Client: The target is a DUF2147 domain-containing protein from Variovorax.

Target sequence: MRRRLLLLAPALGLAAGAALAQPACPANGRELPAGALYGNWEARIEGVPGIARVRLARHPDYEGVRGTLTRESGVKPPTVAQLAGDIDDEGLLSLDESMDGRAISGNWLGELQPGSCGREFRGTWRNASDDSTHPFVLNKTGSWQ

Starting binder: NQFLYNEFYRQIREAYLAGDLAEARLLTRRYIRRARGEDVPDDAVSDEEVERAFREFVRLVEEDEAAKR

Folding the sequences together gives this model.
């Protein structure tokens, strides 16, 4: 049957292939490769004044990310914490936060927002000092990345 | 050092799930050395200590895997 060879040659690759080749945005964090996390983000934490700046890069030792969290309150000097973590098997962004590189100062657990195309997480930040939890929004910044 | 522990746990989990048991044991030894806070030679950490810690890491990884639906 040579009919499919003729149909495949002129039509399949141009019309159907192009439509099927257009990637949809990831539906959840399980579909998000770690490389999509690299870059600059801004975090807002409910009840915490100011915007936190987050920078994430490839973790050198495992499939994940390492980076920094810079907080500016306007009242105190800026603080910088270390971040390390990954997308877990449930598709959640899990980041450990440390002010001194030794003790955990907080934990971030966030869900990729549908329709954000990998650019928005929402979840809870836990303050390790008192175990309080606070909603956060994390948005990727930069229009050319 | 809780931050150190969490970073090594993720590395050991990845190696174990990939079937690289030699790497997982090597990472366990490195964790023990760094957790002591010294530049300790590899032979100062006994194989018994490494195996005991490795079995505990494996137990935790398997519990996390079993909890997934």
């Amino acid at each position: 049957m040579r009919r499919r060879l003729l149909l495949l040659a002129p039509a399949l690759g141009l019309a159907a292939g192009a439509a099927l080749a257009q990637p949809a945005c990831p539906a959840n964090g399980r579909e998000l490769p770690a490389g999509a996390l690299y870059g600059n983000w801004e975090a807002r934490i409910e009840g915490v004044p100011g915007i936190a700046r987050v920078r994430l890069a490839r973790h050198p030792d495992y499939e994940g990310v390492r980076g920094t969290l810079t907080r500016e309150s306007g009242v105190k000097p800026p603080t910088v914490a270390q971040l390390a973590g990954d997308i877990d098997d449930e598709g959640l962004l899990s980041l450990d936060e440390s002010m001194d590189g030794r003790a955990i100062s907080g934990n971030w657990l966030g869900e990729l927002q549908p329709g954000s195309c990998g650019r928005e997480f929402r979840g809870t930040w836990r303050n390790a000092s008192d175990d309080s939890t606070h909603p956060f929004v994390l948005n990727k910044t930069g229009s050319w990345q | 050092n809780q931050f150190l522990y969490n970073e090594f746990y993720r590395q050991i989990r990845e190696a174990y799930l990939a079937g690289d048991l030699a790497e997982a044991r090597l990472l366990t030894r490195r964790y023990i050395r760094r957790a002591r806070g010294e530049d300790v030679p590899d032979d100062a950490v006994s194989d018994e200590e490494v195996e005991r810690a490795f079995r505990e890491f494996v137990r935790l990884v398997e519990e996390d895997e079993a909890a997934k639906r």

Consultant: All structures and outcomes here are computed predictions, with no experiments behind them.

Client: The first step is Lys68→Met, at a binder position in helix 3 with no lasting target contact.

Consultant: It underperforms badly in silico. The model cannot place the variant reliably, and the contacts don't explain why.

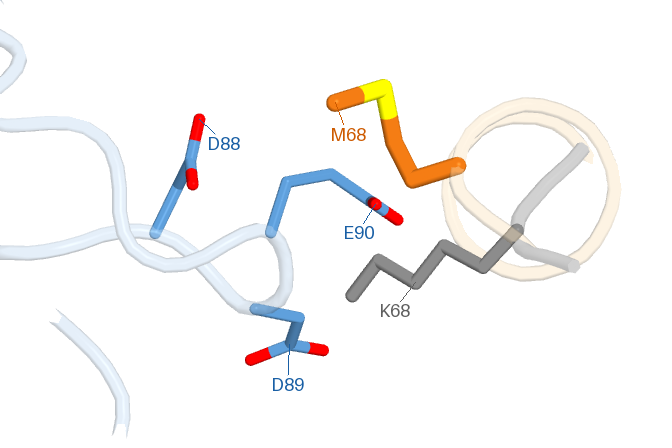
Lys68→Met overlaid on the earlier pose near target Asp88, Asp89 and Glu90, with the old side chain gray, the new one orange and target residues blue. Each close-up shows one of several predicted models, with close polar atoms joined by dashes; a bond that most other predictions lack is treated as absent in the text.

Client: What about Phe3→Asn? This helix 1 ring lies against target residues including Leu83, Ala84 and Ile104, and its backbone hydrogen-bonds to that of target Arg102.

Consultant: By the model, binding is far less likely. No dependable pose emerges, probably because a small amide cannot replace the ring's broad packing.

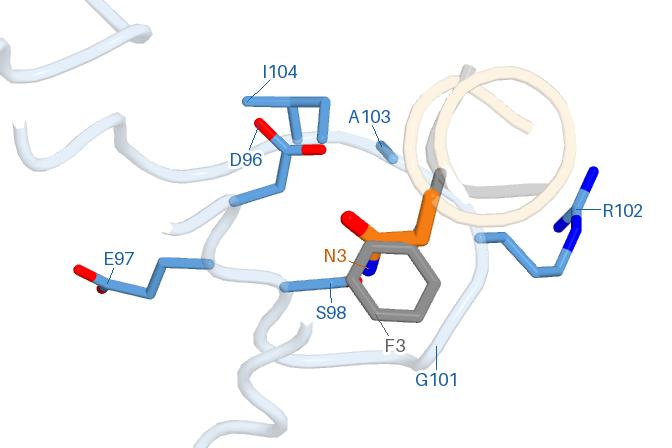
Phe3→Asn overlaid on the earlier pose, with target Asp96, Arg102 and Ile104.

Client: And Arg10→Asp? This helix 1 arginine forms salt bridges with target Asp86 and Asp96 and hydrogen-bonds to target Ser94.

Consultant: That falls far behind in silico, with no clear docking position. An acid facing two target acids is presumably repelled.

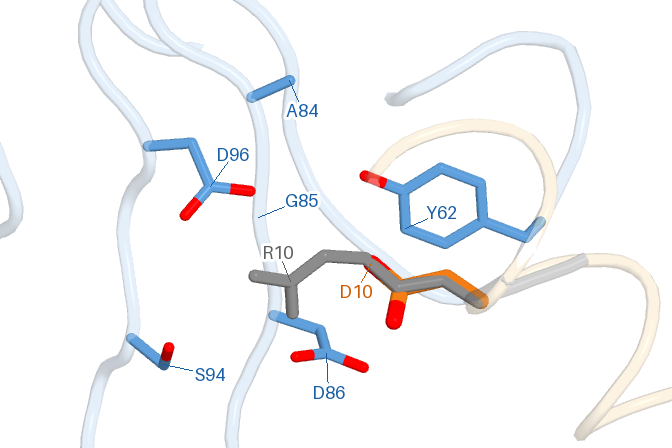
Arg10→Asp overlaid on the earlier pose, with target Asp86, Ser94 and Asp96.

Client: Phe3→Glu replaces the ring beside target Leu83 and Ile104 with an acid. How does it fare?

Consultant: It is much less likely to bind, by the model, and its placement is uncertain. Lost packing is again the likely cause, perhaps compounded by a negative charge near target Asp96.

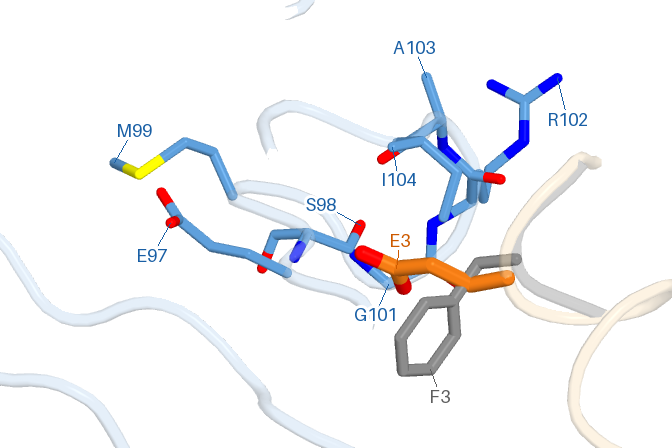
Phe3→Glu overlaid on the earlier pose, with target Glu97, Arg102 and Ile104.

Client: What of Leu4→Lys, in helix 1? The leucine has no consistent target partner.

Consultant: It underperforms heavily in silico and yields no trustworthy pose. Interface contacts offer no explanation, though the leucine might support the binder's own fold.

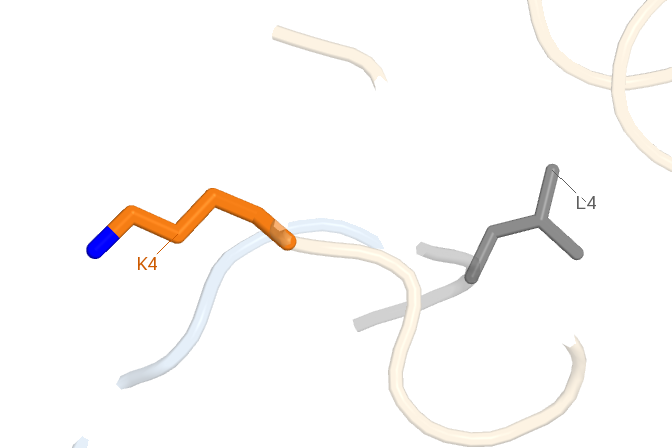
Leu4→Lys overlaid on the earlier pose, with no target residue close enough to draw.

Client: Glu14→Arg also changes a helix 1 residue without a regular target contact.

Consultant: This outperforms the start in silico and becomes the current lead. Arg14 forms salt bridges with target Asp86 and Asp89, while binder Arg30 now rests against target Asp61. Swapping negative charge for positive plausibly suits this acidic stretch.

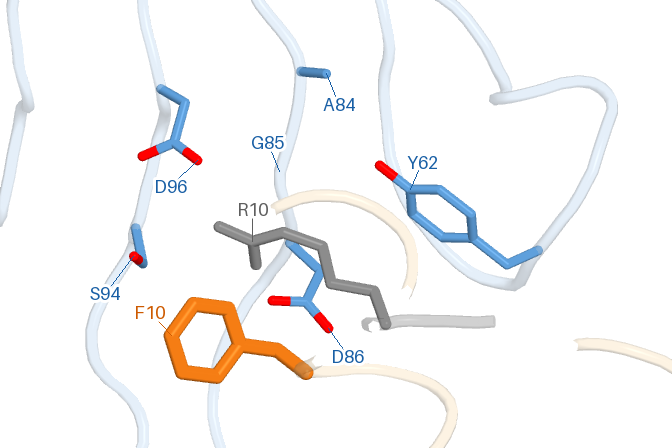
Arg10→Phe is shown with target Asp86, Ser94 and Asp96.

Client: To keep the order straight, one step comes just before Glu14→Arg, while the start is still the current lead: Arg10→Phe, replacing the arginine that pairs with target Asp86 and Asp96.

Consultant: It underperforms the start in silico, less severely than aspartate, and again lacks a reliable pose. A neutral ring probably forfeits the salt bridges without adding repulsion. Arg10 therefore stays, and only Glu14→Arg is carried forward.

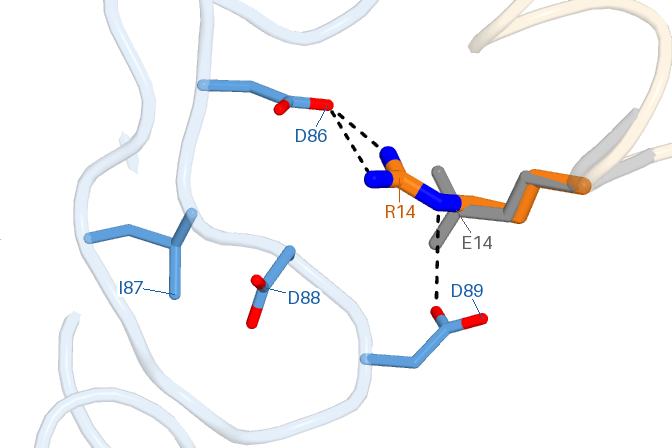
Glu14→Arg, with the old binder overlaid on the new pose beside target Asp86 and Asp89.

Client: Next is Arg33→Ala, in helix 2, where the arginine makes no persistent target contact.

Consultant: The model rates it more likely to bind, so it joins Arg14 in the current lead. Alanine has no steady partner either, leaving the gain unexplained by contacts.

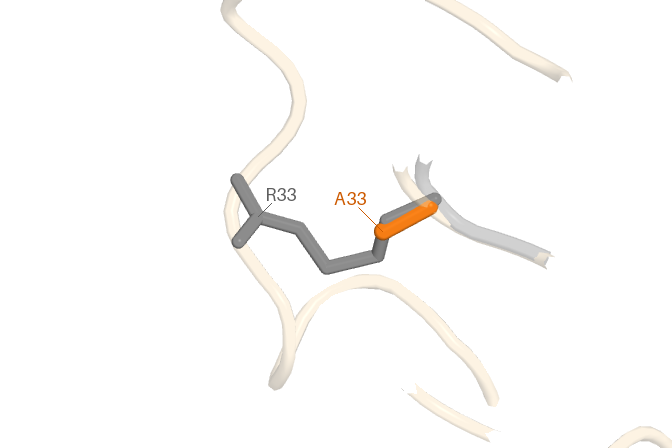
Arg33→Ala, with no target residue near enough to show.

Client: How about Phe3→Thr? The ring still spans target Leu83, Ala84, Ile104 and their neighbours.

Consultant: It underperforms the current lead by a wide margin in silico. Threonine keeps the backbone bond to target Arg102, touches target Ile104 and hydrogen-bonds to the backbone of target Gly101, but the remaining packing disappears. Binder Gln2 and Arg14 gain bonds to the target backbone, while binder Arg10 loses its bridge to target Asp96. Added hydrogen bonds apparently cannot compensate for the ring.

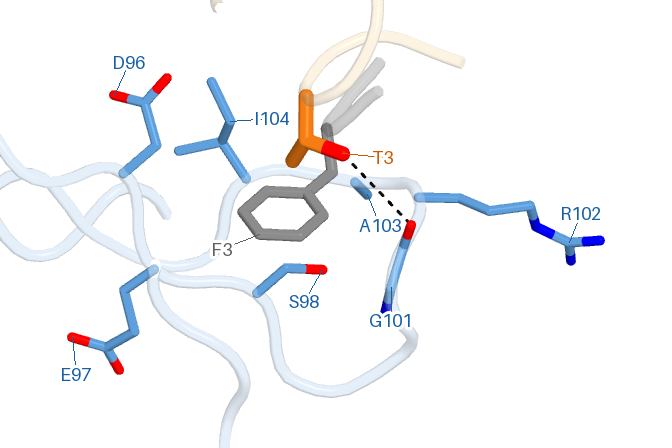
Phe3→Thr, with target Gly101, Arg102 and Ile104.

Client: Then comes Glu7→Arg + Gln11→Met + Arg14→Lys, all in helix 1. Glu7 contacts target His59, Tyr62 and Ala84; Gln11 contacts target Tyr62 and Asp86; Arg14 bridges target Asp86 and Asp89.

Consultant: Together they outperform the current lead in silico, and all are carried forward. Arg7 forms salt bridges with target Asp86 and Asp96, hydrogen-bonds to target Ser94, and lies along target Tyr62, Ala84 and Gly85. Met11 rests on target Tyr62 and Asp86. Lys14 pairs with target Asp86 and bonds to the backbone of target Ile87.

Elsewhere in the binder, Phe8 gains packing with target Tyr62, Gln2 bonds to the backbone of target Ile104, and Arg10 loses its bridge to target Asp96. Reversing the charge at position 7 plausibly suits the acidic strands, but no mutation can be credited alone.

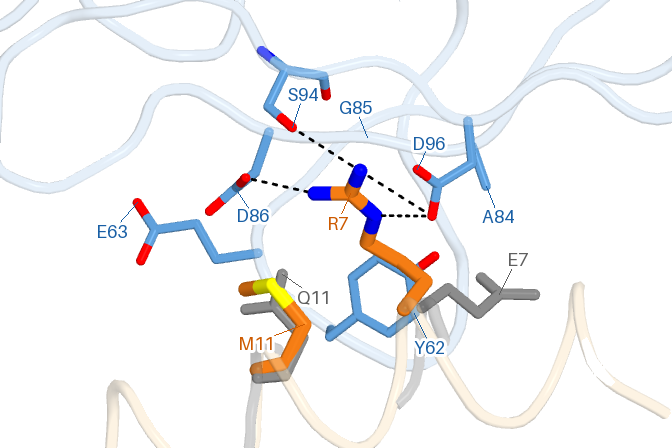
Glu7→Arg + Gln11→Met, with target Tyr62, Asp86, Ser94 and Asp96.

Client: What happens with Phe8→Asp? This helix 1 ring sits against Asp61 and Tyr62 in a target loop.

Consultant: Binding becomes far less likely, by the model. Aspartate only grazes target Tyr62, binder Leu27 loses that same partner, and binder Arg7 loses its bond to the backbone of target Ser94. A short acid probably covers the loop poorly and may repel target Asp61.

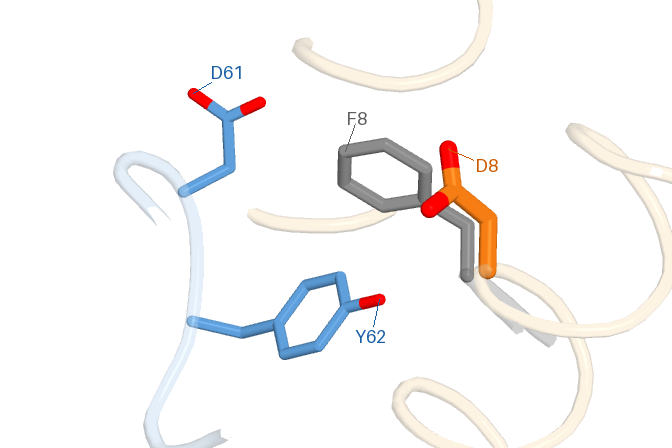
Phe8→Asp, with target Asp61 and Tyr62.

Client: Consider Phe3→Val + Arg7→Lys + Arg10→Met. Phe3 packs broadly around target Ile104, Arg7 bridges target Asp86 and Asp96, and Arg10 now just brushes target Asp86, Asp88 and Ser94.

Consultant: The combination underperforms sharply in silico, with no convincing placement. Losing the ring fits the other position 3 results, though the effects cannot be separated here.

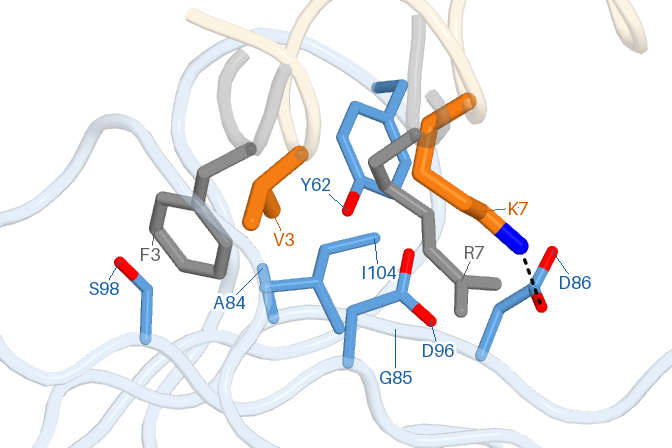
Phe3→Val + Arg7→Lys, with target Ala84, Asp86, Asp96 and Ile104.

Client: And Gln2→Met, at the start of helix 1? Glutamine hydrogen-bonds to the target backbone at Arg102 and Ile104, and leans on Ile104.

Consultant: It comes out about level in silico, so the current lead keeps glutamine. Methionine retains the packing and the backbone pairing with target Arg102, suggesting that the lost bond to target Ile104 matters little.

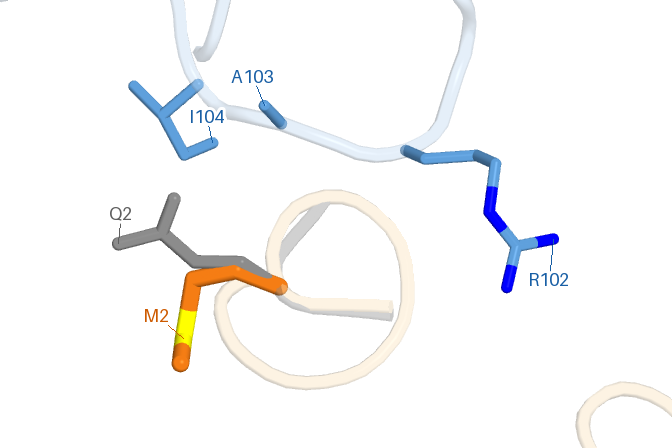
Gln2→Met, with target Arg102, Ala103 and Ile104.

Client: How does Phe8→Leu + Arg10→Ala + Arg30→Met do? Phe8 covers target Asp61 and Tyr62, Arg10 has only glancing contacts, and Arg30, in helix 2, touches target Asp61 and bonds to its backbone.

Consultant: The model finds it much less likely to bind. Leu8 hardly reaches target Tyr62, Ala10 has no stable contact, and Met30 touches target Asp61 without the hydrogen bond. Binder Arg7 gains packing with target Asp96, but binder Asn1, Leu27 and Arg34 lose interactions with target Gly101, Tyr62 and Asp61, respectively. A looser hold on the target's Asp61 loop may be responsible, though no single mutation is isolated.

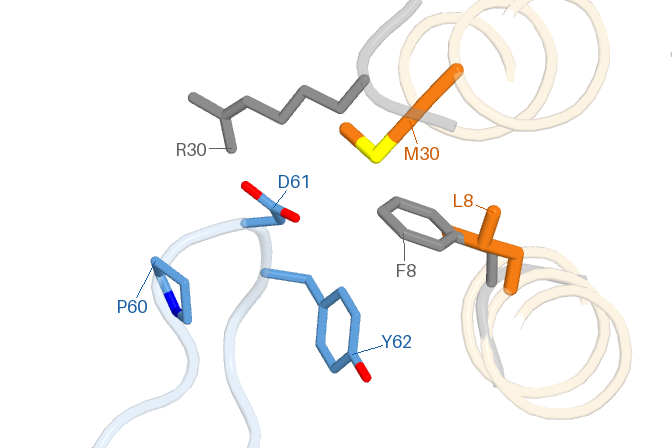
Phe8→Leu + Arg30→Met, with target Pro60, Asp61 and Tyr62.

Client: What about Arg30→Asn alone, changing the arginine that bonds to the backbone of target Asp61?

Consultant: It underperforms in silico. Asparagine makes only faint contact with that aspartate, probably being too short to keep the bond.

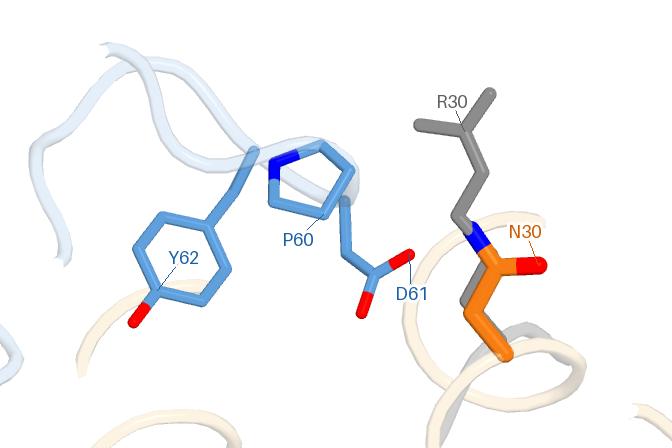
Arg30→Asn, with target Pro60, Asp61 and Tyr62.

Client: Phe8→Tyr adds a hydroxyl to the ring lying on target Asp61 and Tyr62. What follows?

Consultant: It is about as likely to bind, by the model, and Phe8 stays. Tyrosine keeps both contacts and adds a hydrogen bond to target Asp61, so the aromatic ring seems to be what counts.

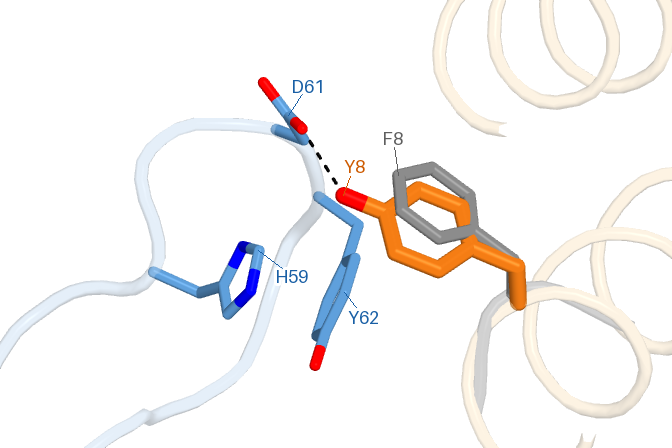
Phe8→Tyr, with target His59, Asp61 and Tyr62.

Client: And Arg34→Tyr? This helix 2 arginine packs against target Asp61 and forms a salt bridge with it.

Consultant: Binding is less likely, by the model. Tyrosine still touches that aspartate and hydrogen-bonds to it, but the salt bridge goes, as does binder Leu27's contact with target Tyr62. The positive charge probably matters here.

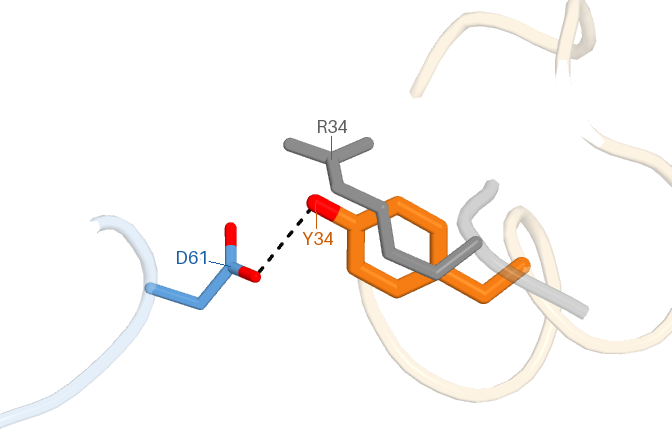
Arg34→Tyr, with target Asp61.

Client: Which design ranks highest overall?

Consultant: The one carrying Glu7→Arg + Gln11→Met + Glu14→Lys + Arg33→Ala. It far outperforms the start in silico, with a confidently predicted interface.

Its sequence: NQFLYNRFYRMIRKAYLAGDLAEARLLTRRYIARARGEDVPDDAVSDEEVERAFREFVRLVEEDEAAKR

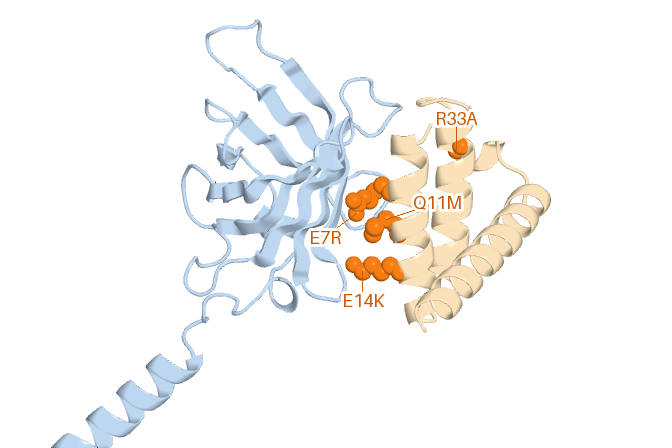
The whole final complex, with the target pale blue, the binder pale orange and side chains differing from the start as orange spheres.

Client: So what does this target want from a binder?

Consultant: The predictions favor two aromatic anchors in helix 1: phenylalanine at position 3, against target Leu83, Ala84 and Ile104, and phenylalanine or tyrosine at position 8, against target Asp61 and Tyr62. Binder position 2 pairs through its backbone and accepts glutamine or methionine.

They also favor long, positive side chains facing the target's acids. Binder Arg7 and Lys14, supported as a set with Met11, engage the strands around target Asp86, while binder Arg30 and Arg34 hold target Asp61. Binder Arg10 matters while it supplies the salt bridges. Away from the interface, the model prefers binder Leu4, Ala33 and Lys68, for reasons the contacts don't reveal.

The predictions disfavor replacing either ring with a smaller or charged side chain, setting acids opposite the target's aspartates, and exchanging the arginines at target Asp61 for neutral residues.